Reading the interface between a minibinder and an Rrf2 regulator

The starting design is a 63-residue minibinder that lays two helices against its target, an Rrf2 family transcriptional regulator from Elusimicrobia bacterium RIFOXYD2_FULL_34_15. All structures and binding outcomes here come from computation, and none is a measurement.

Target sequence: MKLINKDTDCAVRAILYIEKNSNRLVSTSLLNSEFNISRHYLRKILHILQIKRILKSVKGVKGGFLLVRPADKISLIDLVRIFQGEVNLNKCFFKKKICANIKTCPLRKEVKNIERYVVNRLKAVTIAQLSKKSGEKRRKL

Starting binder: NILFEIMKEILEEAAEAIISRIEEFLNSPSSSEEAREEVRYLIEALKAILRMLEDFEREFSDG

This is the structural model for those sequences.
Amino acid sequence: MKLINKDTDCAVRAILYIEKNSNRLVSTSLLNSEFNISRHYLRKILHILQIKRILKSVKGVKGGFLLVRPADKISLIDLVRIFQGEVNLNKCFFKKKICANIKTCPLRKEVKNIERYVVNRLKAVTIAQLSKKSGEKRRKL
Amino acid sequence: NILFEIMKEILEEAAEAIISRIEEFLNSPSSSEEAREEVRYLIEALKAILRMLEDFEREFSDG
């Protein structure tokens, strides 16, 4: 069961770090040391984010990555879609095509309503909001 | 992990929405065969969300 997989988790953590350090370019070496995630795996994730135009790589002496999309324009649903595809709760619930059963169409609408709620909540959660929540939680303790 | 906490919150909200929907059917004056069928499917949806929460905690928690 994969509402959020490890690729998405890695991407969120990397993007959050890059956003918080937006005054400089962030290298794979810096992310490796910060999160103890292999450089090979990080390069895979960061490359996908570059292709999807969330990050830009900069070559040169102090090369690295920076956000090209504002943090308040990067939602969790965007990242889920990139690394996991569309959210589909029906795959988990019923294992079969549901649309073929007319008698269960109103009941399937309830499951679809819940799916829509989850998608909308993921759409409403942005990298900017996650950065704010992370700071608040640490400071309160 | 902040992502874990946010995803847990979203799944808990979804579960509460399902429970509220079940309560609406149980309190409806039109407690019919159609209402009983909807409740059965809502219970299966709730079970699936609880399994997602359990799997999510196992993958991302220290315990």
């Amino acid at each position: 069961m994969k509402l959020i997989n490890k690729d998405t988790d890695c991407a969120v953590r990397a993007i959050l770090y890059i956003e918080k350090n937006s005054n400089r370019l962030v290298s794979t070496s810096l992310l490796n040391s910060e999160f103890n995630i292999s450089r090979h795996y990080l390069r895979k994730i960061l490359h996908i984010l570059q292709i999807k135009r969330i990050l830009k790589s900069v070559k040169g002496v102090k090369g690295g990555f920076l956000l090209v999309r504002p943090a308040d324009k990067i939602s969790l649903i965007d990242l889920v879609r990139i690394f996991q595809g569309e959210v589909n709760l029906n795959k988990c619930f019923f294992k079969k095509k549901i649309c073929a059963n007319i008698k269960t169409c109103p009941l399937r609408k309830e499951v679809k309503n819940i799916e829509r709620y989850v998608v909308n909540r993921l759409k409403a959660v942005t990298i900017a909001q996650l950065s704010k929540k992370s700071g608040e939680k640490r400071r309160k303790l | 992990n902040i992502l874990f906490e946010i995803m847990k919150e979203i799944l808990e909200e979804a579960a509460e929405a399902i429970i509220s929907r079940i309560e609406e059917f149980l309190n409806s004056p039109s407690s019919s065969e159609e209402a009983r069928e909807e409740v059965r499917y809502l219970i299966e949806a709730l079970k699936a969300i609880l399994r997602m929460l359990e799997d999510f905690e196992r993958e991302f928690s220290d315990g």

The binder's first helix sets L3, I6, M7 and I10 against a hydrophobic surface that includes target I4, L76, V118, L122 and V125. Binder E9, E13 and R21 form salt bridges with target K133, R121 and E110, respectively. The second helix covers target F93, L107, E110 and I114, and reaches the target's N-terminus.

Every edit is to the binder. Each variant is built on the parent, the highest-ranked design up to that point, and compared with it.

Q: What does E13L do in the first helix?

A: It is predicted to impair binding severely. Binder E13 lies against target Y117, hydrogen-bonds to it and pairs with target R121. Leucine can make neither polar interaction, which may be why the model cannot place this variant reliably.

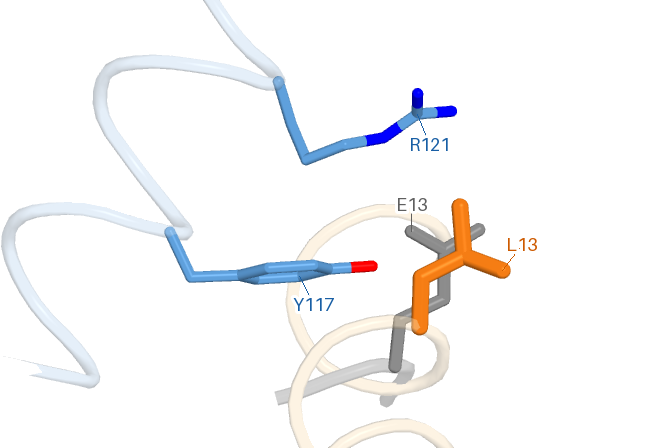
E13L beside target Y117 and R121, with the old side chain in gray, the new one in orange and target residues in blue. Here and below, any dashes link polar atoms that lie close in one sampled model; the description keeps to bonds found in a majority of the models.

Q: How does I6D fare, two turns earlier?

A: It ranks far worse, with no dependable bound structure. Binder I6 rests on target V125 and L130. Aspartate probably pays a heavy price for bringing a short, charged side chain into that greasy patch.

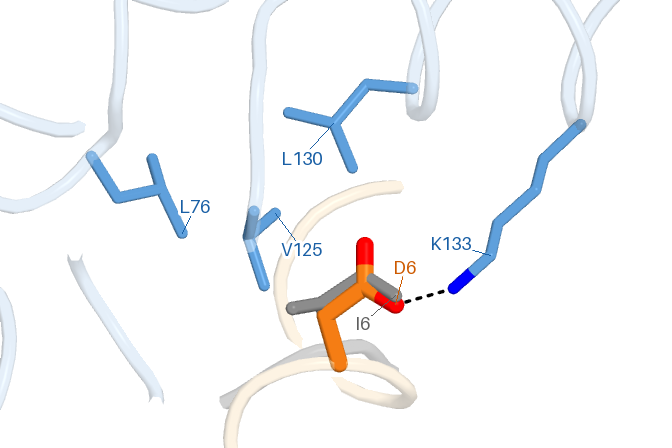
I6D with target L76, V125, L130 and K133.

Q: What about N1R+M7R+E13L+E38R?

A: This is a large predicted loss, and the binder's placement is uncertain. In the parent, binder N1 grazes target D9, binder M7 nestles among target L3, I4 and L122, and binder E38 sits near the like charge of target E110. E13L is damaging alone, so the arginines cannot be judged individually.

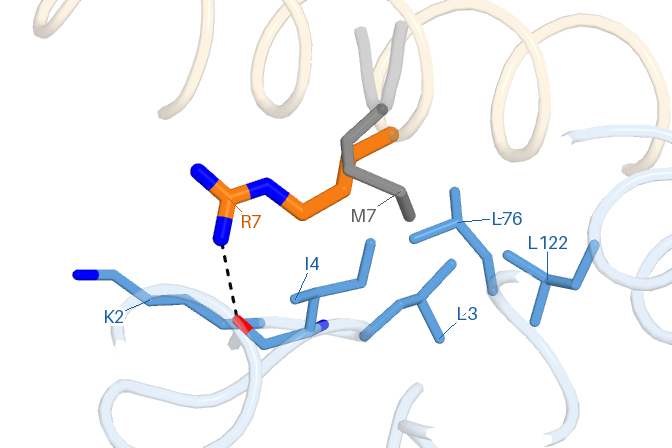
M7R with target K2, L3, I4, L76 and L122.

Q: What happens with M7Y+A48W, one edit in each helix?

A: The pair is predicted to be neutral, and the parent stays. Binder Y7 keeps target L3 and I4 but loses L122, while binder W48 adds target L89 to the existing F93 contact. Binder I6 also leaves target V125, and binder M52 leaves target F93. Gains and losses may cancel.

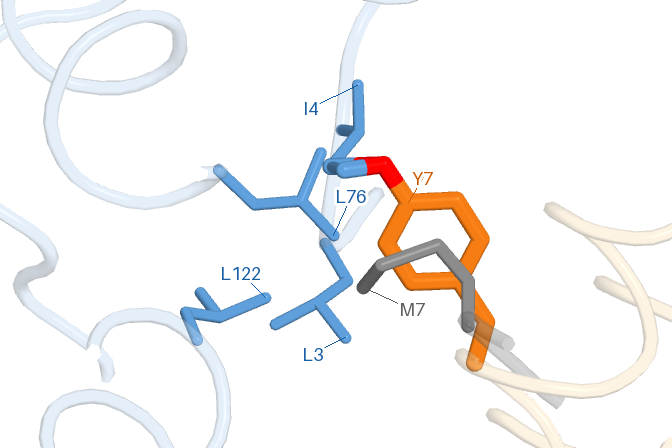
M7Y with target L3, I4, L76 and L122.

Q: How does I10Y+R21H compare?

A: It is much less likely to bind, by the model, which finds no convincing arrangement. Binder I10 fits among target V118, R121 and L122, where tyrosine may be too bulky. Histidine is shorter than arginine and mostly uncharged, a poor substitute in the salt bridge to target E110. Either edit could be responsible.

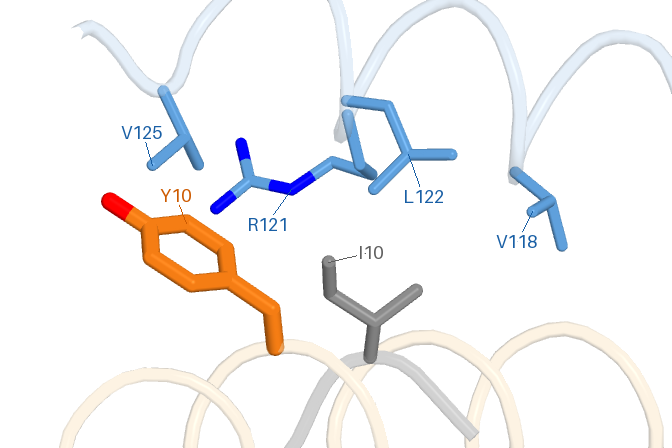
I10Y with target V118, R121, L122 and V125.

Q: What does L42M+A45V do in the second helix?

A: It is predicted to improve binding and becomes the parent. Binder M42 keeps the leucine's contact with target E110. Binder A45 only brushes target F93, whereas V45 settles against target E110, whose side chain has a nonpolar stem. Binder A14, I49 and M52 also gain contacts with target I114, F93 and L3, respectively. Together the edits seem to give a snugger fit.

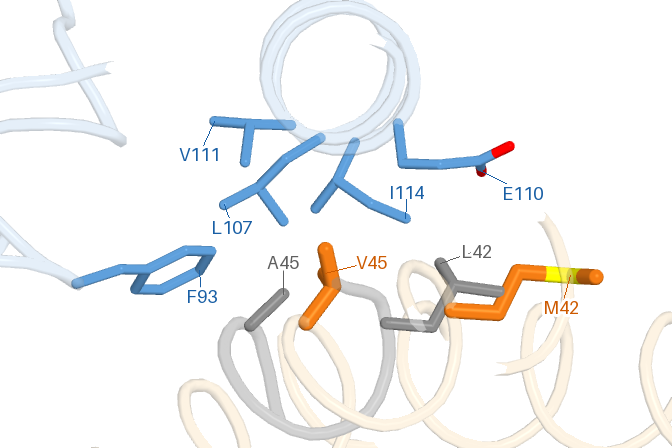
L42M+A45V with target F93, L107, E110, V111 and I114.

Q: And D55W+E59Q, farther along that helix?

A: It ranks far worse and yields no trustworthy complex. Binder D55 has no lasting contact with the target, while binder E59 forms a salt bridge with target K2. Glutamine removes that charge pairing and tryptophan adds a large ring nearby, but their effects cannot be separated.

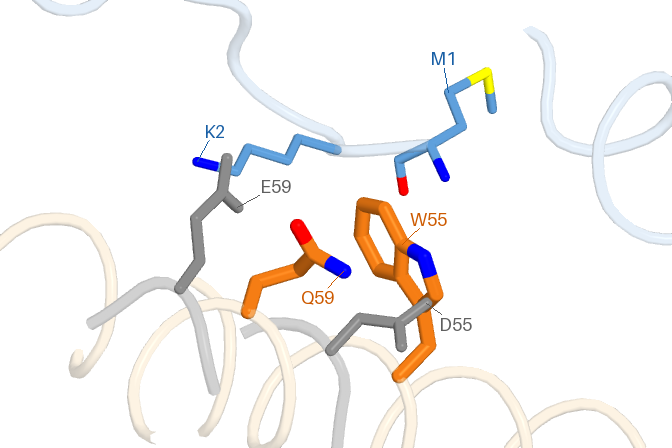
D55W+E59Q with target M1 and K2.

Q: What comes of M7Y+A14L?

A: It is predicted to be strongly deleterious. Binder Y7 loses target L122 but hydrogen-bonds to the backbone of target L3, and binder L14 touches target Y117 as well as I114. The whole binder moves: its V45 gains target F93, while its M42 and M52 leave target E110 and L3. Since M7Y is tolerated alongside A48W, crowding at binder position 14 is a plausible but unproven cause.

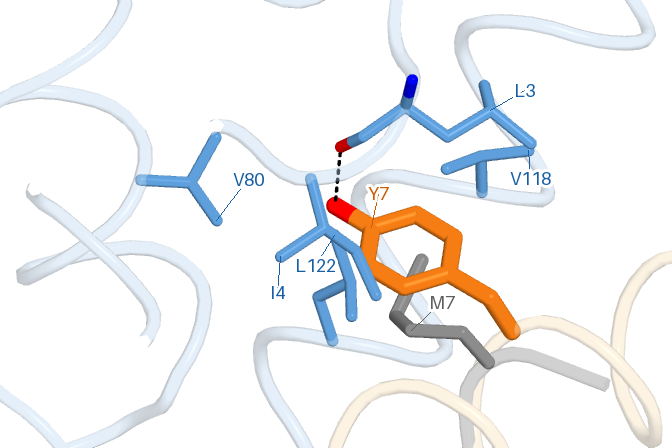
M7Y with target L3, I4, V80, V118 and L122.

Q: What is the effect of Y41A?

A: It is a predicted gain and is carried forward. Binder A41 touches target P106 and L107 just as the tyrosine does, so the contacts do not explain the result. Perhaps a methyl group suits this spot with less crowding than a ring.

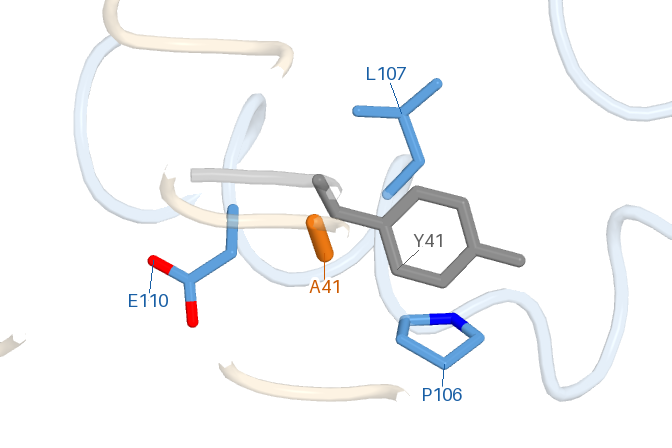
Y41A with target P106, L107 and E110.

Q: Where does I2L+E34A land?

A: It ranks about level with the parent and is not kept. Near the binder's N-terminus, L2 holds on to target L130 and adds K133, but binder L11 loses target L3. Binder position 34 stays clear of the target with either side chain.

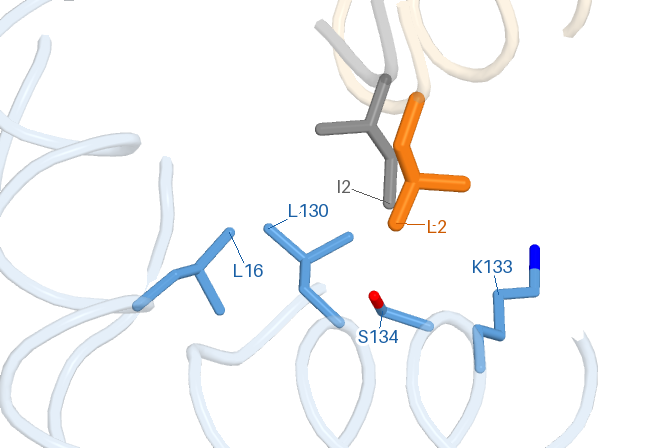
I2L with target L16, L130, K133 and S134.

Q: How does A14G+F56G turn out?

A: It is predicted to be neutral, so the parent stands. Binder G14 only skims target I114 and Y117, and position 56 has no regular target contact before or after. Binder L11 and I18 lose target L3 and I114, while binder A41 gains target E110 and binder V45 gains target V111 and I114. The second helix may compensate for the first.

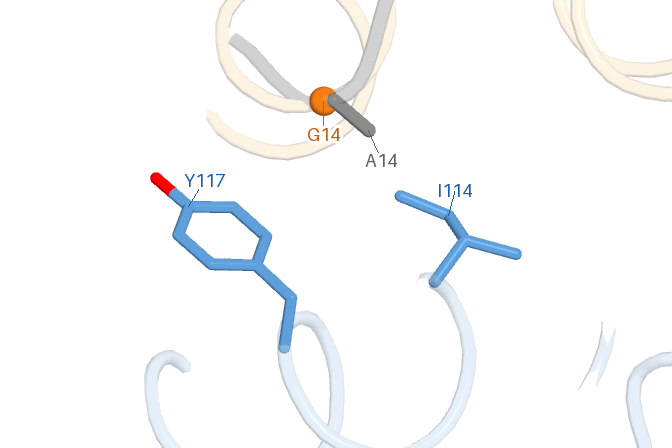
A14G with target I114 and Y117.

Q: What does the model make of I2F+E38Y?

A: It is predicted to impair binding sharply. Binder F2 extends beyond target L130 to K133 and S134. Binder Y38 replaces a like-charge encounter with a hydrogen bond to target E110, and also touches target P106. However, binder A14 and A41 lose target I114 and P106, and binder V45 trades target E110 for F94. The new rings may win local contacts at the expense of the overall fit.

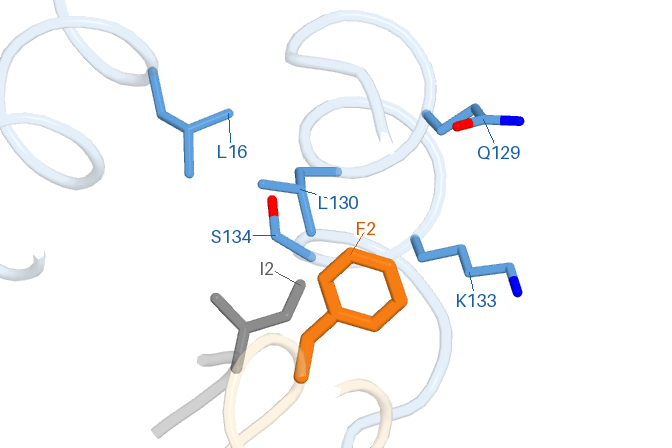
I2F with target L16, Q129, L130, K133 and S134.

Q: What about L3F+E12L in the first helix?

A: It ranks about the same and is set aside. Binder F3 retains target V12 and L76, adds I4 and T8, and drops D9. Binder F56 picks up target L3, while binder position 12 remains outside the interface.

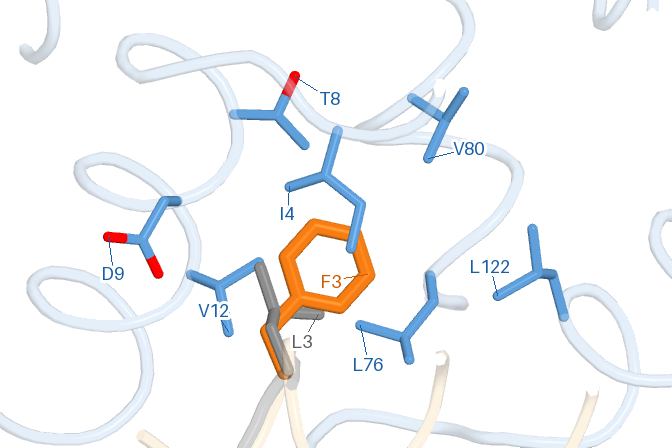
L3F with target I4, T8, D9, V12, L76, V80 and L122.

Q: And L3F by itself?

A: It is predicted to be neutral, leaving the parent in place. Binder F3 keeps target D9, V12 and L76 and adds I4 and T8. The site appears to have room for a ring without rewarding it.

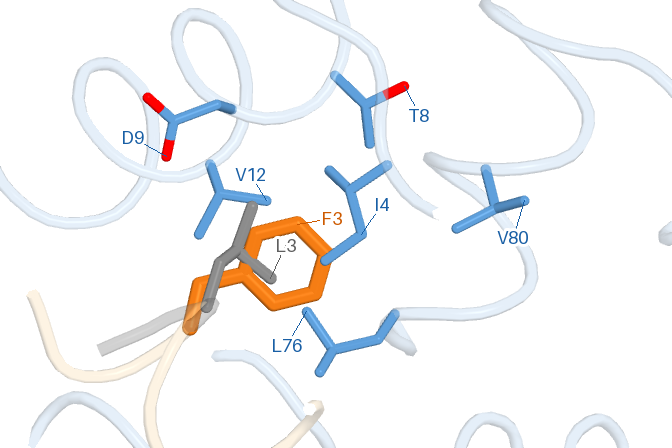
L3F with target I4, T8, D9, V12, L76 and V80.

Q: What happens with I2F+A14M?

A: The result is a large predicted loss. Binder F2 adds target K133, and binder M14 stretches from target I114 to Y117 and V118, while binder I10 loses V118. Methionine may be displacing its neighbor, which would fit the result with A14L. But I2F also appears in another poor variant, so the blame is unresolved.

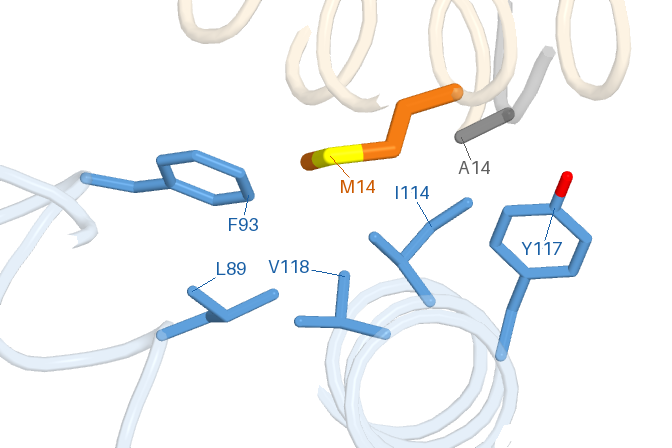
A14M with target L89, F93, I114, Y117 and V118.

Q: How does L53I+F60L do, late in the second helix?

A: It ranks better and becomes the parent. Neither position consistently touches the target before or after, yet binder I49 gains target I114 and binder F56 gains target L3. The effect is presumably indirect, perhaps through how the binder's helices fit together.

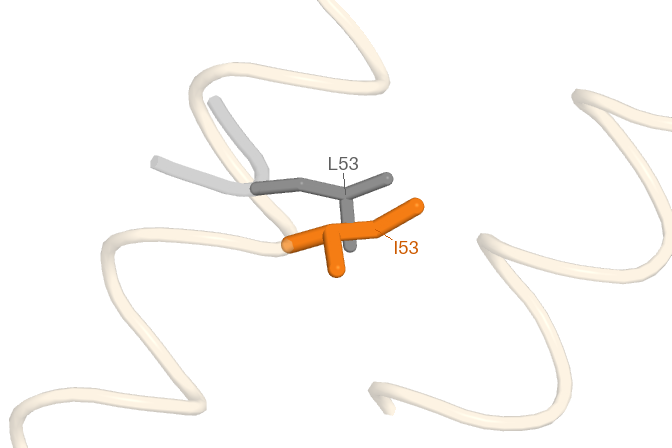
L53I, with no target residue close enough to be drawn.

Q: What does A17I+E44I+M52R+G63N do?

A: It is predicted to be beneficial and is kept. Binder I17 reaches target Y117, which the alanine does not, as binder I10 and A14 lose that contact. Binder E44 touches target I102, whereas I44 meets F94 and L107, a natural setting for a hydrophobic side chain. Binder R52 keeps target C92 and F93 but loses L3, and the terminal binder N63 stays off the target. The salt bridge from binder E59 to target K2 disappears, so it seems dispensable here. The new isoleucine contacts are a plausible source of the gain, though no edit is tested alone.

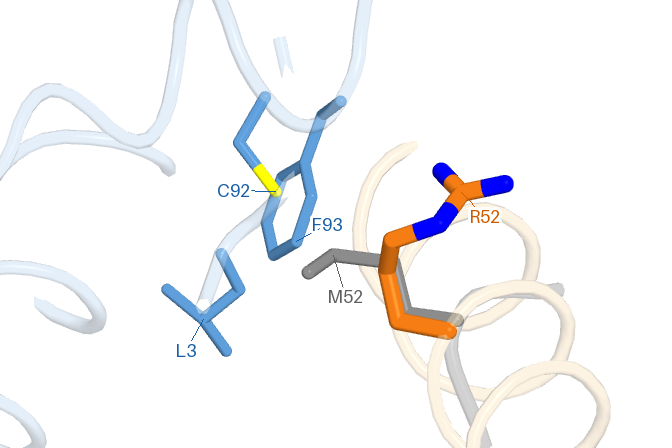
M52R with target L3, C92 and F93.

This variant is the best overall, carrying A17I+Y41A+L42M+E44I+A45V+M52R+L53I+F60L+G63N. It ranks far better than the starting design, and its interface is predicted with confidence.

Final binder: NILFEIMKEILEEAAEIIISRIEEFLNSPSSSEEAREEVRAMIIVLKAILRRIEDFERELSDN

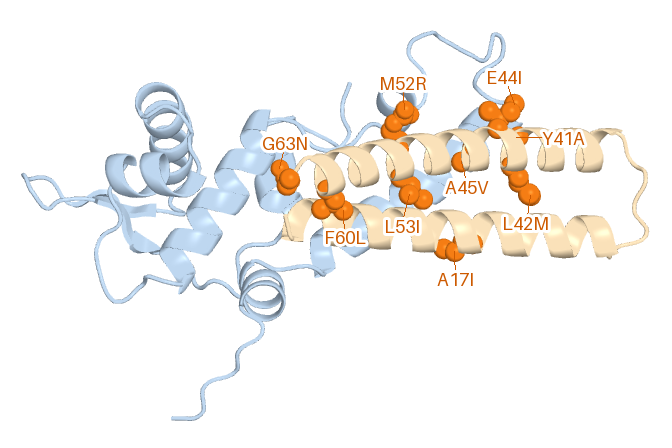
The final complex, with the target in pale blue, the binder in pale orange and side chains that differ from the start as orange spheres.

So what does this target want? Along the binder's first helix, the predictions favor hydrophobic side chains at positions 3, 6, 7 and 10, covering target V12, L76, V125, L130, I4, L122 and V118. Binder position 3 accepts leucine or phenylalanine, but aspartate at position 6 is one to avoid. They also favor glutamate at binder position 13 for target Y117 and R121. The final design retains the salt bridges from binder E9 and R21 to target K133 and E110, though neither is tested separately.

On the second helix, the predictions favor alanine over tyrosine at binder position 41, facing target P106 and L107. With less certainty about each edit, they favor nonpolar residues at binder positions 42, 44 and 45 against target E110, F94 and L107, along with isoleucine at binder position 17 against target Y117 and the indirect L53I+F60L pair.

The predictions argue for caution with bulk. Binder position 14, over target I114, seems best kept small, and aromatic rings at binder positions 2, 10, 38 and 55 appear only in poorly ranked combinations. Extra contacts alone do not bring a predicted gain when they disturb the way the helices sit.